# Nanobody substitutions against a CdiI immunity protein

The target was a CdiI immunity protein domain-containing protein from Burkholderiaceae.

Target sequence: MIDESEYPEFHVLFGAYLNQDSEYWGETVDEIVSCFKRDSSPEEIQATLAEIDKFKKETAENLDEIFSETYGFNFDPILWGYTTESFFEELRRLLRE

Starting nanobody, numbered sequentially rather than by an antibody scheme: EVQLVESGGGVVQPGGSLRLSCAASGFTFRLYAMSWVRQAPGKGPEWVSSIIAIRGIILYADSVKGRFTISRDNSKNTLYLQMNSLRPEDTALYYCAKEAGFSGRAQYSSQGTLVTVSS

Backbone model:
Amino acid sequence: MIDESEYPEFHVLFGAYLNQDSEYWGETVDEIVSCFKRDSSPEEIQATLAEIDKFKKETAENLDEIFSETYGFNFDPILWGYTTESFFEELRRLLRE
Amino acid sequence: EVQLVESGGGVVQPGGSLRLSCAASGFTFRLYAMSWVRQAPGKGPEWVSSIIAIRGIILYADSVKGRFTISRDNSKNTLYLQMNSLRPEDTALYYCAKEAGFSGRAQYSSQGTLVTVSS
């Protein structure tokens, strides 16, 4: 359903940072995303922001289901106190700082 | 279907070297982090190394840093582990995994190739 090749930055973020062993980087989403940003170019950060917008647009009302099916093995926003929507809003905020 | 097939194991003396390979199919290899995990007889899985394909970020367990080198060839859908300065405690079944992370837990992994380091 989702073309994974259109989301390379999400694969980095959820494959290496926000995953089952994220405590390597930090204890909170803020701390972990800070590590991702440190390891990213400005262009890669902008690409990540664009992927958020594209993912939300392409999934529409199925956002929660498709996110869980695609990245849920690695990262479940509910376990961190977020809905999928509020997680993306927080991620967007953190990437823009 | 995701398939991971590894090779290159064998018996080697302490201080020796081996190179493991893992051929991948059934997914877009270049997009996914790949890991090597090992399991010594009677022990649980131990994460060894990961490589994040898009960014080239490479991580190693402390026990193998400086001795092992992970690499990948996206044109051949193949993951590698060059193991140098091998020690008896490196003896284990080595397997590759799609997105295994540091816990060694993966949705998809190979069956493994045995590495035995003994004099």

Every structure and binding outcome described here was computationally predicted, and none was measured.

## Leu31→Val and Ser103→Asp

In the starting design, the first reference, Leu31 of CDR1 lay against target helix residues Glu4, Ser5, Pro8 and His11, while Ser103 of CDR3 grazed target Asp21. Versus the reference, the variant was probably the weaker binder. It had no reliable modelled placement. A shorter side chain at 31 or charge repulsion near target Asp21 could have been responsible.

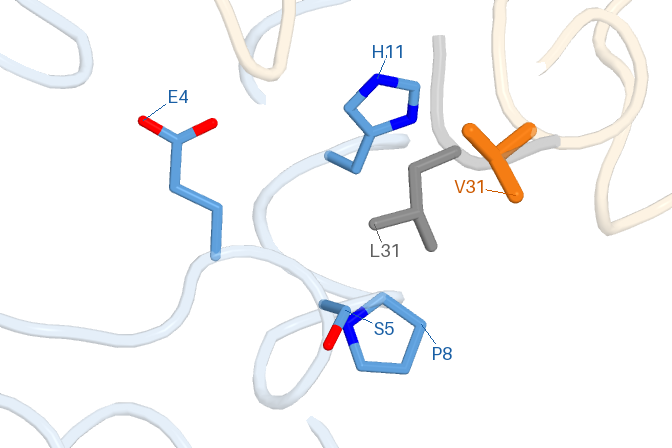
Leu31→Val, with the old side chain gray, the new one orange, and target Glu4, Ser5, Pro8 and His11 blue. In every panel, a dashed line is a polar contact in that particular model; the discussion ignores those that don't recur across predictions.

## Leu31→Pro and Arg55→Tyr

Leu31 was replaced together with Arg55 of CDR2, which formed salt bridges to target Glu9 and Glu44, packed against Val12 and Phe36, and hydrogen-bonded to Ser40 and the Asp39 backbone. Following these substitutions, predicted binding was reduced. The bound geometry was uncertain, but tyrosine cannot form those salt bridges, and proline may have distorted CDR1.

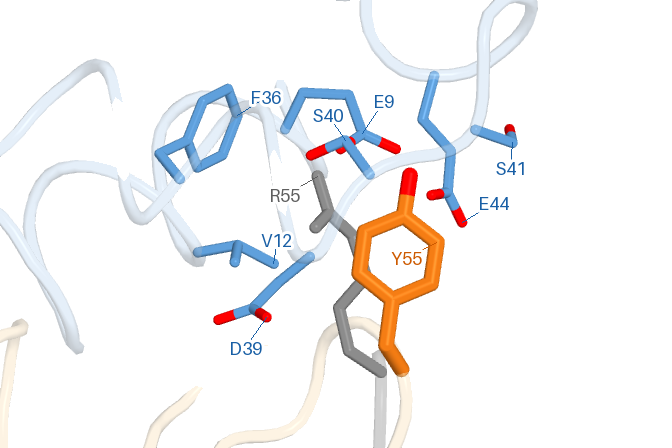
Arg55→Tyr near target Glu9, Val12, Phe36 and Glu44, with the variant superimposed on the earlier design's pose.

## Leu31→Ile and Ser103→Asp

Isoleucine replaced the leucine beside target Pro8 and His11, and aspartate again replaced the serine near target Asp21. This binder was expected to bind less avidly than the reference. No dependable complex emerged. Keeping leucine's size did not rescue the pair, leaving both β-branching and the added charge as possible causes.

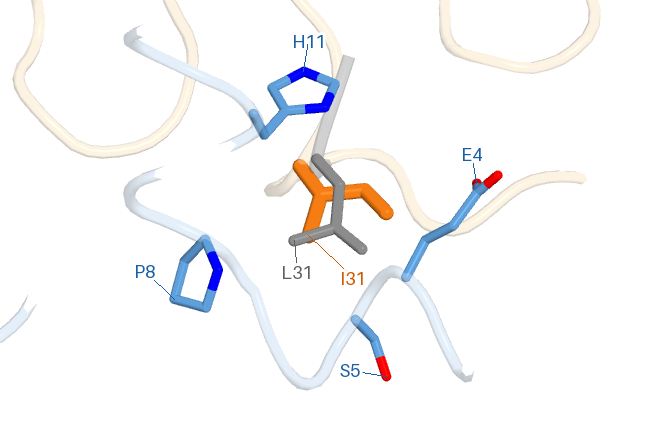
Leu31→Ile beside target Glu4, Ser5, Pro8 and His11.

## Phe102→Leu

Phe102 of CDR3 rested against target Asp21 and Tyr24, and its backbone hydrogen-bonded to Asp21. The predicted result of adopting leucine was a loss of binding. Although the new contacts could not be assigned, the loss suggested that a flat ring suited target Tyr24 better than a smaller aliphatic group.

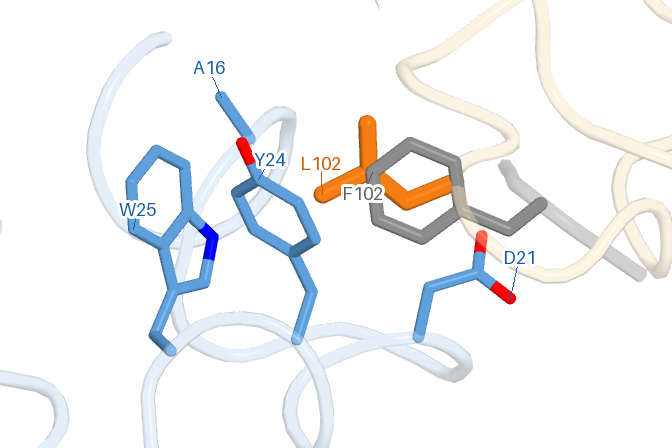
Phe102→Leu with target Ala16, Asp21, Tyr24 and Trp25.

## Arg30→Gln

Arg30 of CDR1 only brushed target Ser5. Versus the reference, the glutamine variant was probably about as good a binder. Gln30 had no consistent partner, as expected of a peripheral position, and binder Ile54 lost its packing against target Val12. The substitution was not retained.

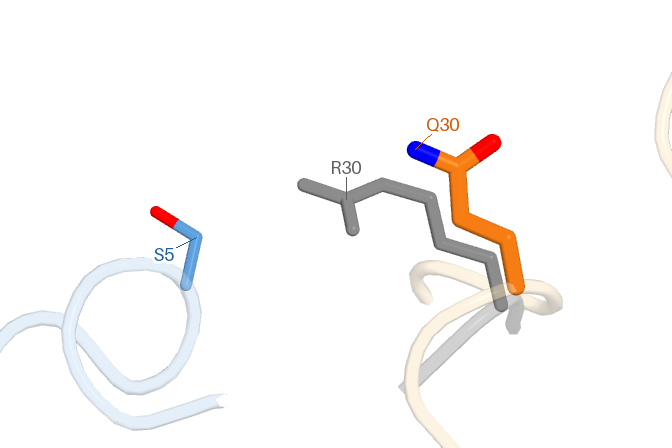
Arg30→Gln near target Ser5.

## Ile57→Val

Ile57 of CDR2 made marginal contact with target Tyr17. Following its shortening to valine, predicted binding was enhanced, and the variant became the reference. Val57 packed against target Asp39, while binder Ile52 and Arg55 gained packing with target Tyr17 and Ser40, respectively. Binder Ile54 lost its packing with target Val12. The smaller residue may have let CDR2 settle differently.

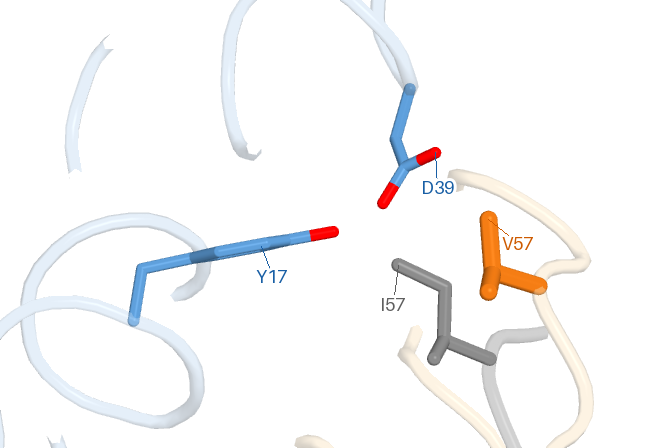
Ile57→Val with target Tyr17 and Asp39.

## Ala53→Pro and Gly101→Leu

Ala53 of CDR2 lightly touched target Val12, as Gly101 of CDR3 did target Asp21. The doubly substituted binder was expected to bind more avidly than the reference, and both changes were carried forward. Pro53 still only grazed target Val12, and Leu101 skimmed target Gln20 and Asp21, although binder Ile54 regained its Val12 packing. Adding proline and removing glycine both restrict backbone motion, so either might have steadied its loop.

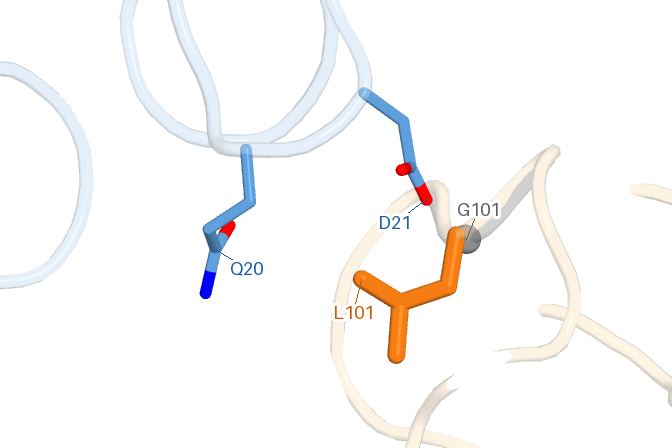
Gly101→Leu beside target Gln20 and Asp21.

## Tyr32→Trp and Ile54→Gly

Tyr32 of CDR1 hydrogen-bonded to target Glu4 and His11 and leaned on His11; Ile54 of CDR2 covered target Pro8 and Val12. Adopting both substitutions gave a predicted improvement in binding and a new reference. Trp32 spanned target His11 and Gly15, whereas Gly54 scarcely reached target Glu44. Binder Pro53 now packed against target Val12, and binder Ile52 lost contact with target Trp25. The broader ring plausibly suited the flat helix surface at Gly15, and glycine may have allowed a closer approach, but their effects were not separated.

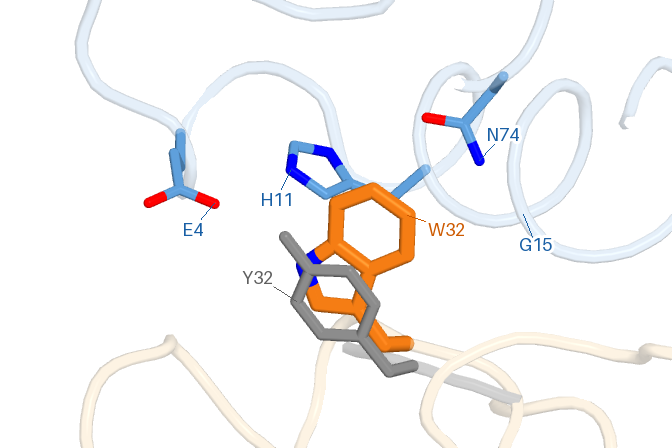
Tyr32→Trp with target Glu4, His11, Gly15 and Asn74.

## Arg55→Ser and Glu99→Lys

Binder Arg55 bridged target Glu9 and Glu44, while Glu99 of CDR3 lay against target Gly15 and hydrogen-bonded to Asn74. Versus the reference, this variant was probably a far weaker binder. It could not be positioned with confidence. Removal of the salt bridges and charge reversal at 99 were both credible causes.

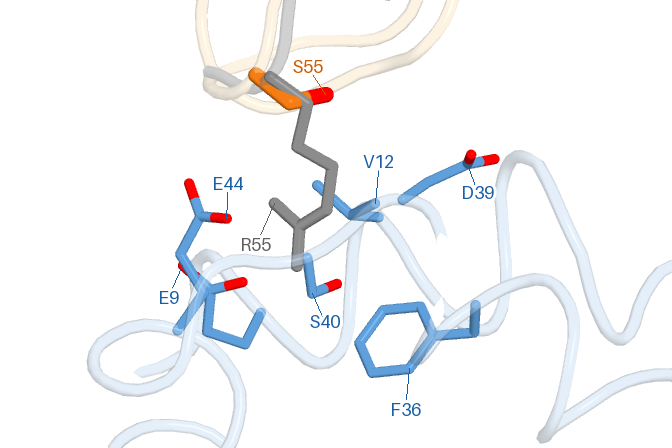
Arg55→Ser near target Glu9, Val12, Phe36 and Glu44, with the variant overlaid on the earlier design's pose.

## Leu101→His

Binder Leu101 sat at the fringe of target loop residues Asn19 and Asp21. Following its replacement by histidine, computed binding was enhanced, and the variant became the reference. His101 merely brushed target Asp21. Framework Trp47 gained packing with target Tyr24, while binder Arg105 lost a salt bridge to target Asp21. These contacts did not clearly explain the gain.

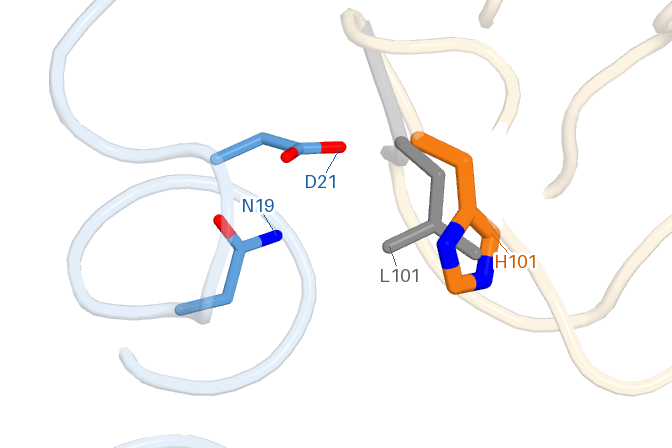
Leu101→His near target Asn19 and Asp21.

## Leu31→Tyr and Val57→Tyr

Binder Leu31 contacted target Glu4, Pro8 and His11, and binder Val57 contacted target Asp39. With two tyrosines, the binder was expected to bind much less avidly than the reference. Tyr31 exchanged target Glu4 for Ser5, Tyr57 kept target Asp39, and binder Trp47 parted from target Tyr24. Excess bulk at 57 would fit the preference for valine over isoleucine, although Tyr31 may also have contributed.

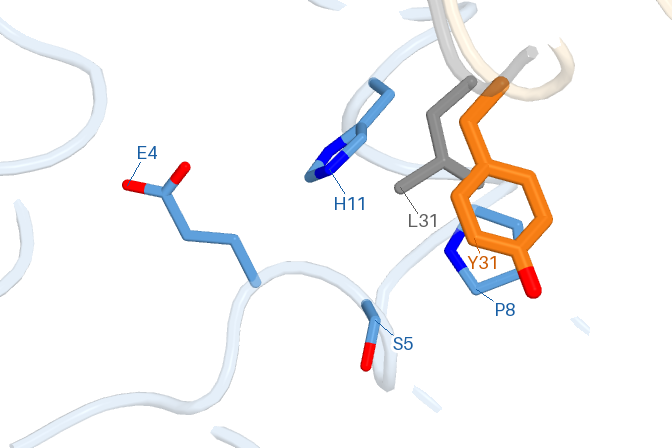
Leu31→Tyr with target Glu4, Ser5, Pro8 and His11.

## Trp32→Tyr and Ala33→Leu

In CDR1, Trp32 covered target His11 and Gly15, and Ala33 just reached target Gly15 and Ala16. The modelled result of changing both was a large loss of binding. Tyr32 hydrogen-bonded to target Glu4 and kept His11 but not Gly15, while Leu33 met target Ala16. Binder Leu31 left target Pro8 and His11, and binder Glu99 left target Gly15. A smaller ring, crowding at 33, or both may have unseated CDR1.

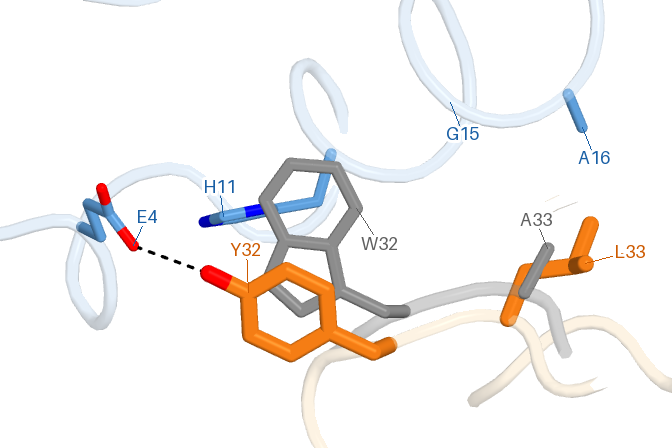
Trp32→Tyr and Ala33→Leu with target Glu4, His11, Gly15 and Ala16.

## Val57→Ala and Ala100→Tyr

Binder Val57 rested on target Asp39. Ala100 of CDR3 packed against target Ala16, and its backbone hydrogen-bonded to target Asn19 and the Gly15 backbone. Versus the reference, the variant was probably a much weaker binder. No trustworthy arrangement was obtained. Tyrosine may have been too large for so close a backbone approach, and Ala57 may have sacrificed packing.

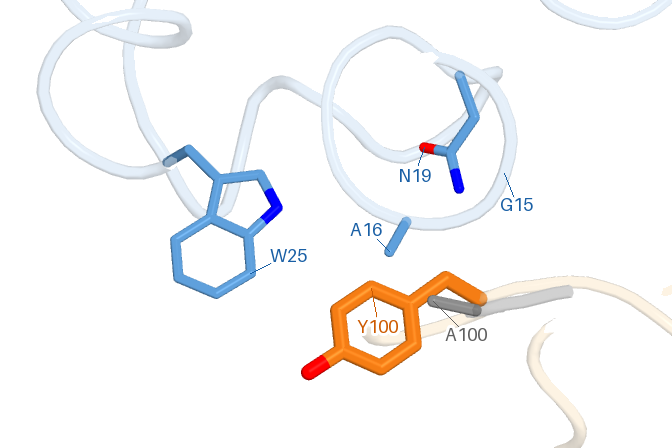
Ala100→Tyr with target Gly15, Ala16, Asn19 and Trp25.

## Leu31→Arg and Ser103→Tyr

Binder Leu31 lay against target Glu4, Pro8 and His11, and binder Ser103 by now hydrogen-bonded to target Asp21 through both backbone and side chain. Following these substitutions, predicted binding was greatly reduced. Arg31 retained only target Pro8. Tyr103 packed against target Asp21, Glu23 and Tyr24 but lacked the side-chain hydrogen bond, and binder Trp47 lost target Tyr24. The added packing apparently did not offset these losses.

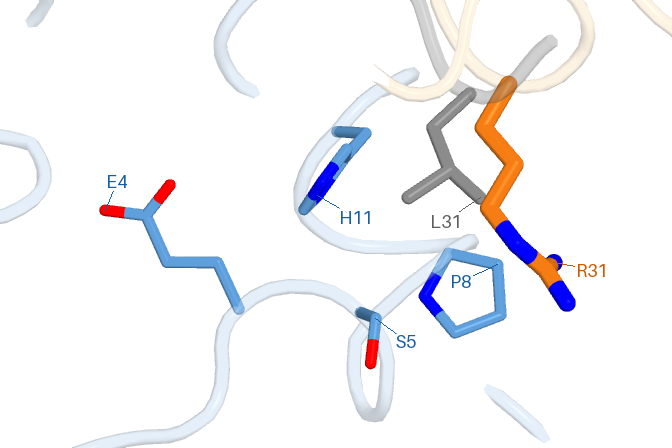
Leu31→Arg beside target Glu4, Ser5, Pro8 and His11.

## Leu31→Phe

The same leucine, facing target Glu4, Pro8 and His11, was changed alone. The phenylalanine binder was expected to bind about as avidly as the reference, which stayed in place. Phe31 contacted target Ser5, Pro8 and His11, and binder Ile52 gained target Trp25. The site thus seemed to tolerate a larger hydrophobic group that preserved the Pro8 and His11 contacts.

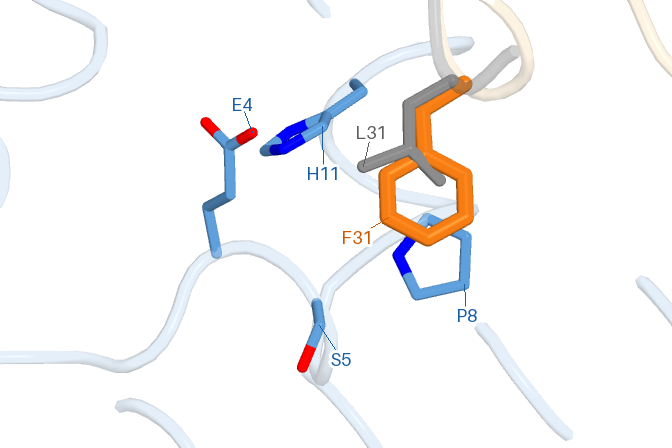
Leu31→Phe with target Glu4, Ser5, Pro8 and His11.

## Phe102→Ser

Binder Phe102 lay against target Asp21, Tyr24 and Trp25. Taking on serine produced a large predicted loss of binding. Ser102 only grazed target Asp21, and binder Leu31, Trp32 and Pro53 lost packing with target Glu4, Gly15 and Val12, respectively. Together with the leucine result, this suggested that the ring anchored the wider interface against the target's aromatic patch.

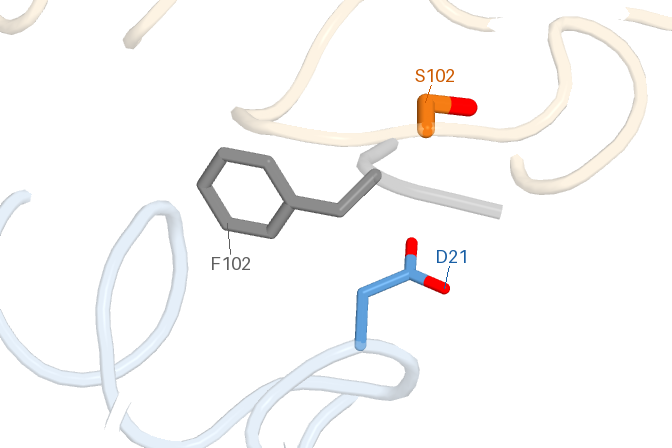
Phe102→Ser near target Asp21, with the old binder superimposed on the new pose.

## Thr28→Gln and Ala100→Ser

Thr28 of CDR1 held target Glu4 through packing and both backbone and side-chain hydrogen bonds; binder Ala100 adjoined target Gly15, Ala16 and Asn19. Versus the reference, the variant was probably far weaker. Ser100 added hydrogen bonds to those same partners, but Gln28 only skimmed target Ser5. Binder Leu31 and Trp32 also lost target Glu4 and Gly15, respectively. Releasing Glu4 or burying a hydroxyl in a tight site may have outweighed the new bonds.

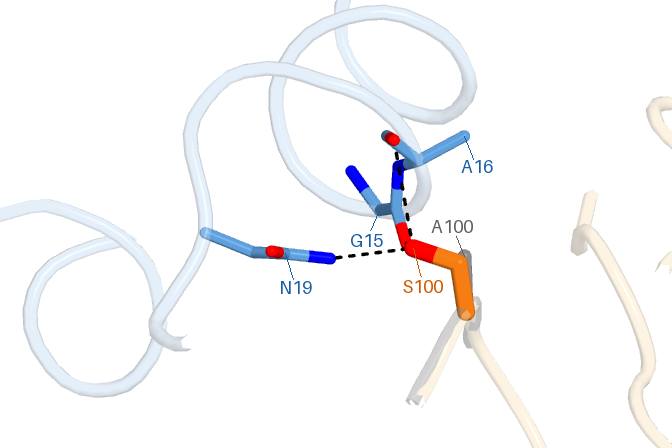
Ala100→Ser with target Gly15, Ala16 and Asn19.

## Ala33→Tyr and Pro53→Met

Binder Ala33 lightly contacted target Gly15 and Ala16, and binder Pro53 sat on target Val12. The substituted binder was expected to bind far less avidly than the reference. Tyr33 pressed against target Gly15 and Ala16, while Met53 hardly touched Val12. Binder Glu99 lost its packing with target Gly15, and binder Ala100 its backbone hydrogen bond there. Bulk at 33 may again have displaced its neighbours, though losing proline could also have mattered.

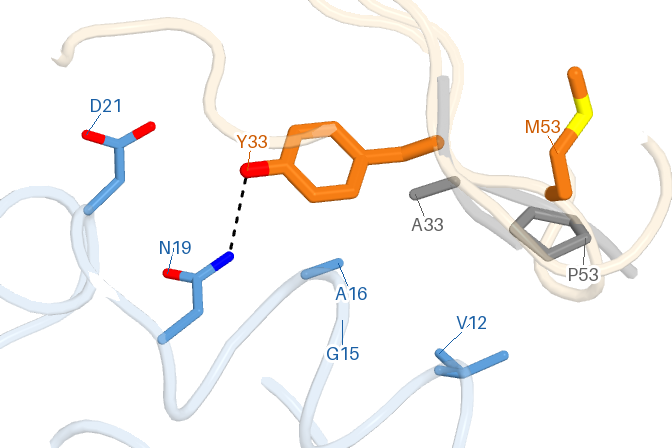
Ala33→Tyr and Pro53→Met with target Val12, Gly15, Ala16, Asn19 and Asp21.

## Leu59→Phe

Leu59, at the edge of CDR2, packed against target Tyr24 and Trp25. The computed result of adopting phenylalanine was a large loss of binding. Phe59 kept only target Trp25, binder Trp47 lost target Tyr24, and binder Ile52 lost target Ala16 and Tyr17. The rigid ring probably fitted poorly and disturbed the surrounding packing.

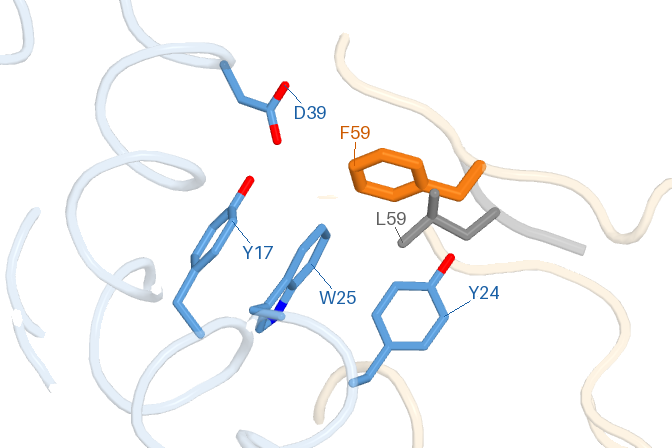
Leu59→Phe with target Tyr17, Tyr24, Trp25 and Asp39.

## Combined Tyr32→Trp, Ala53→Pro, Ile54→Gly, Ile57→Val and Gly101→His

The best design carried these substitutions. Its interface was modelled with confidence, and its predicted binding was far better than that of the start.

Final sequence: EVQLVESGGGVVQPGGSLRLSCAASGFTFRLWAMSWVRQAPGKGPEWVSSIIPGRGVILYADSVKGRFTISRDNSKNTLYLQMNSLRPEDTALYYCAKEAHFSGRAQYSSQGTLVTVSS

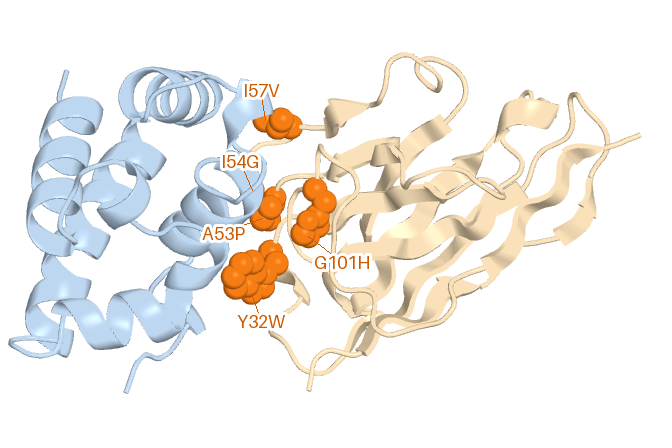
The final complex, with the target pale blue, the binder pale orange, and side chains that differ from the start as orange spheres.

Along the target surface from Glu4 to Tyr17, the predictions favored a binder with hydrogen-bonding Thr28, hydrophobic leucine or phenylalanine at 31, a broad Trp32 ring and aliphatic Ile52. They favored positively charged Arg55 between target Glu9 and Glu44, compact Val57 against target Asp39, and Glu99 bonded to target Asn74. Target Tyr24 and Trp25 were best served by aliphatic Leu59 and aromatic Phe102, and target Asp21 by the Ser103 hydroxyl, with His101 nearby. Single substitutions supported the choices at 57, 59, 101 and 102 and the tolerance at 31. Other preferences, including Pro53 and Gly54, rested on paired substitutions or contacts alone.

The predictions argued against removing the binder's ring at 102 or adding one at 59. Less directly, they disfavored replacing the small alanines at 33 and 100, losing the charge at 55, reversing it at 99, or placing an acid at 103. Extra contacts at one position brought no predicted benefit in several variants that also disturbed established contacts nearby.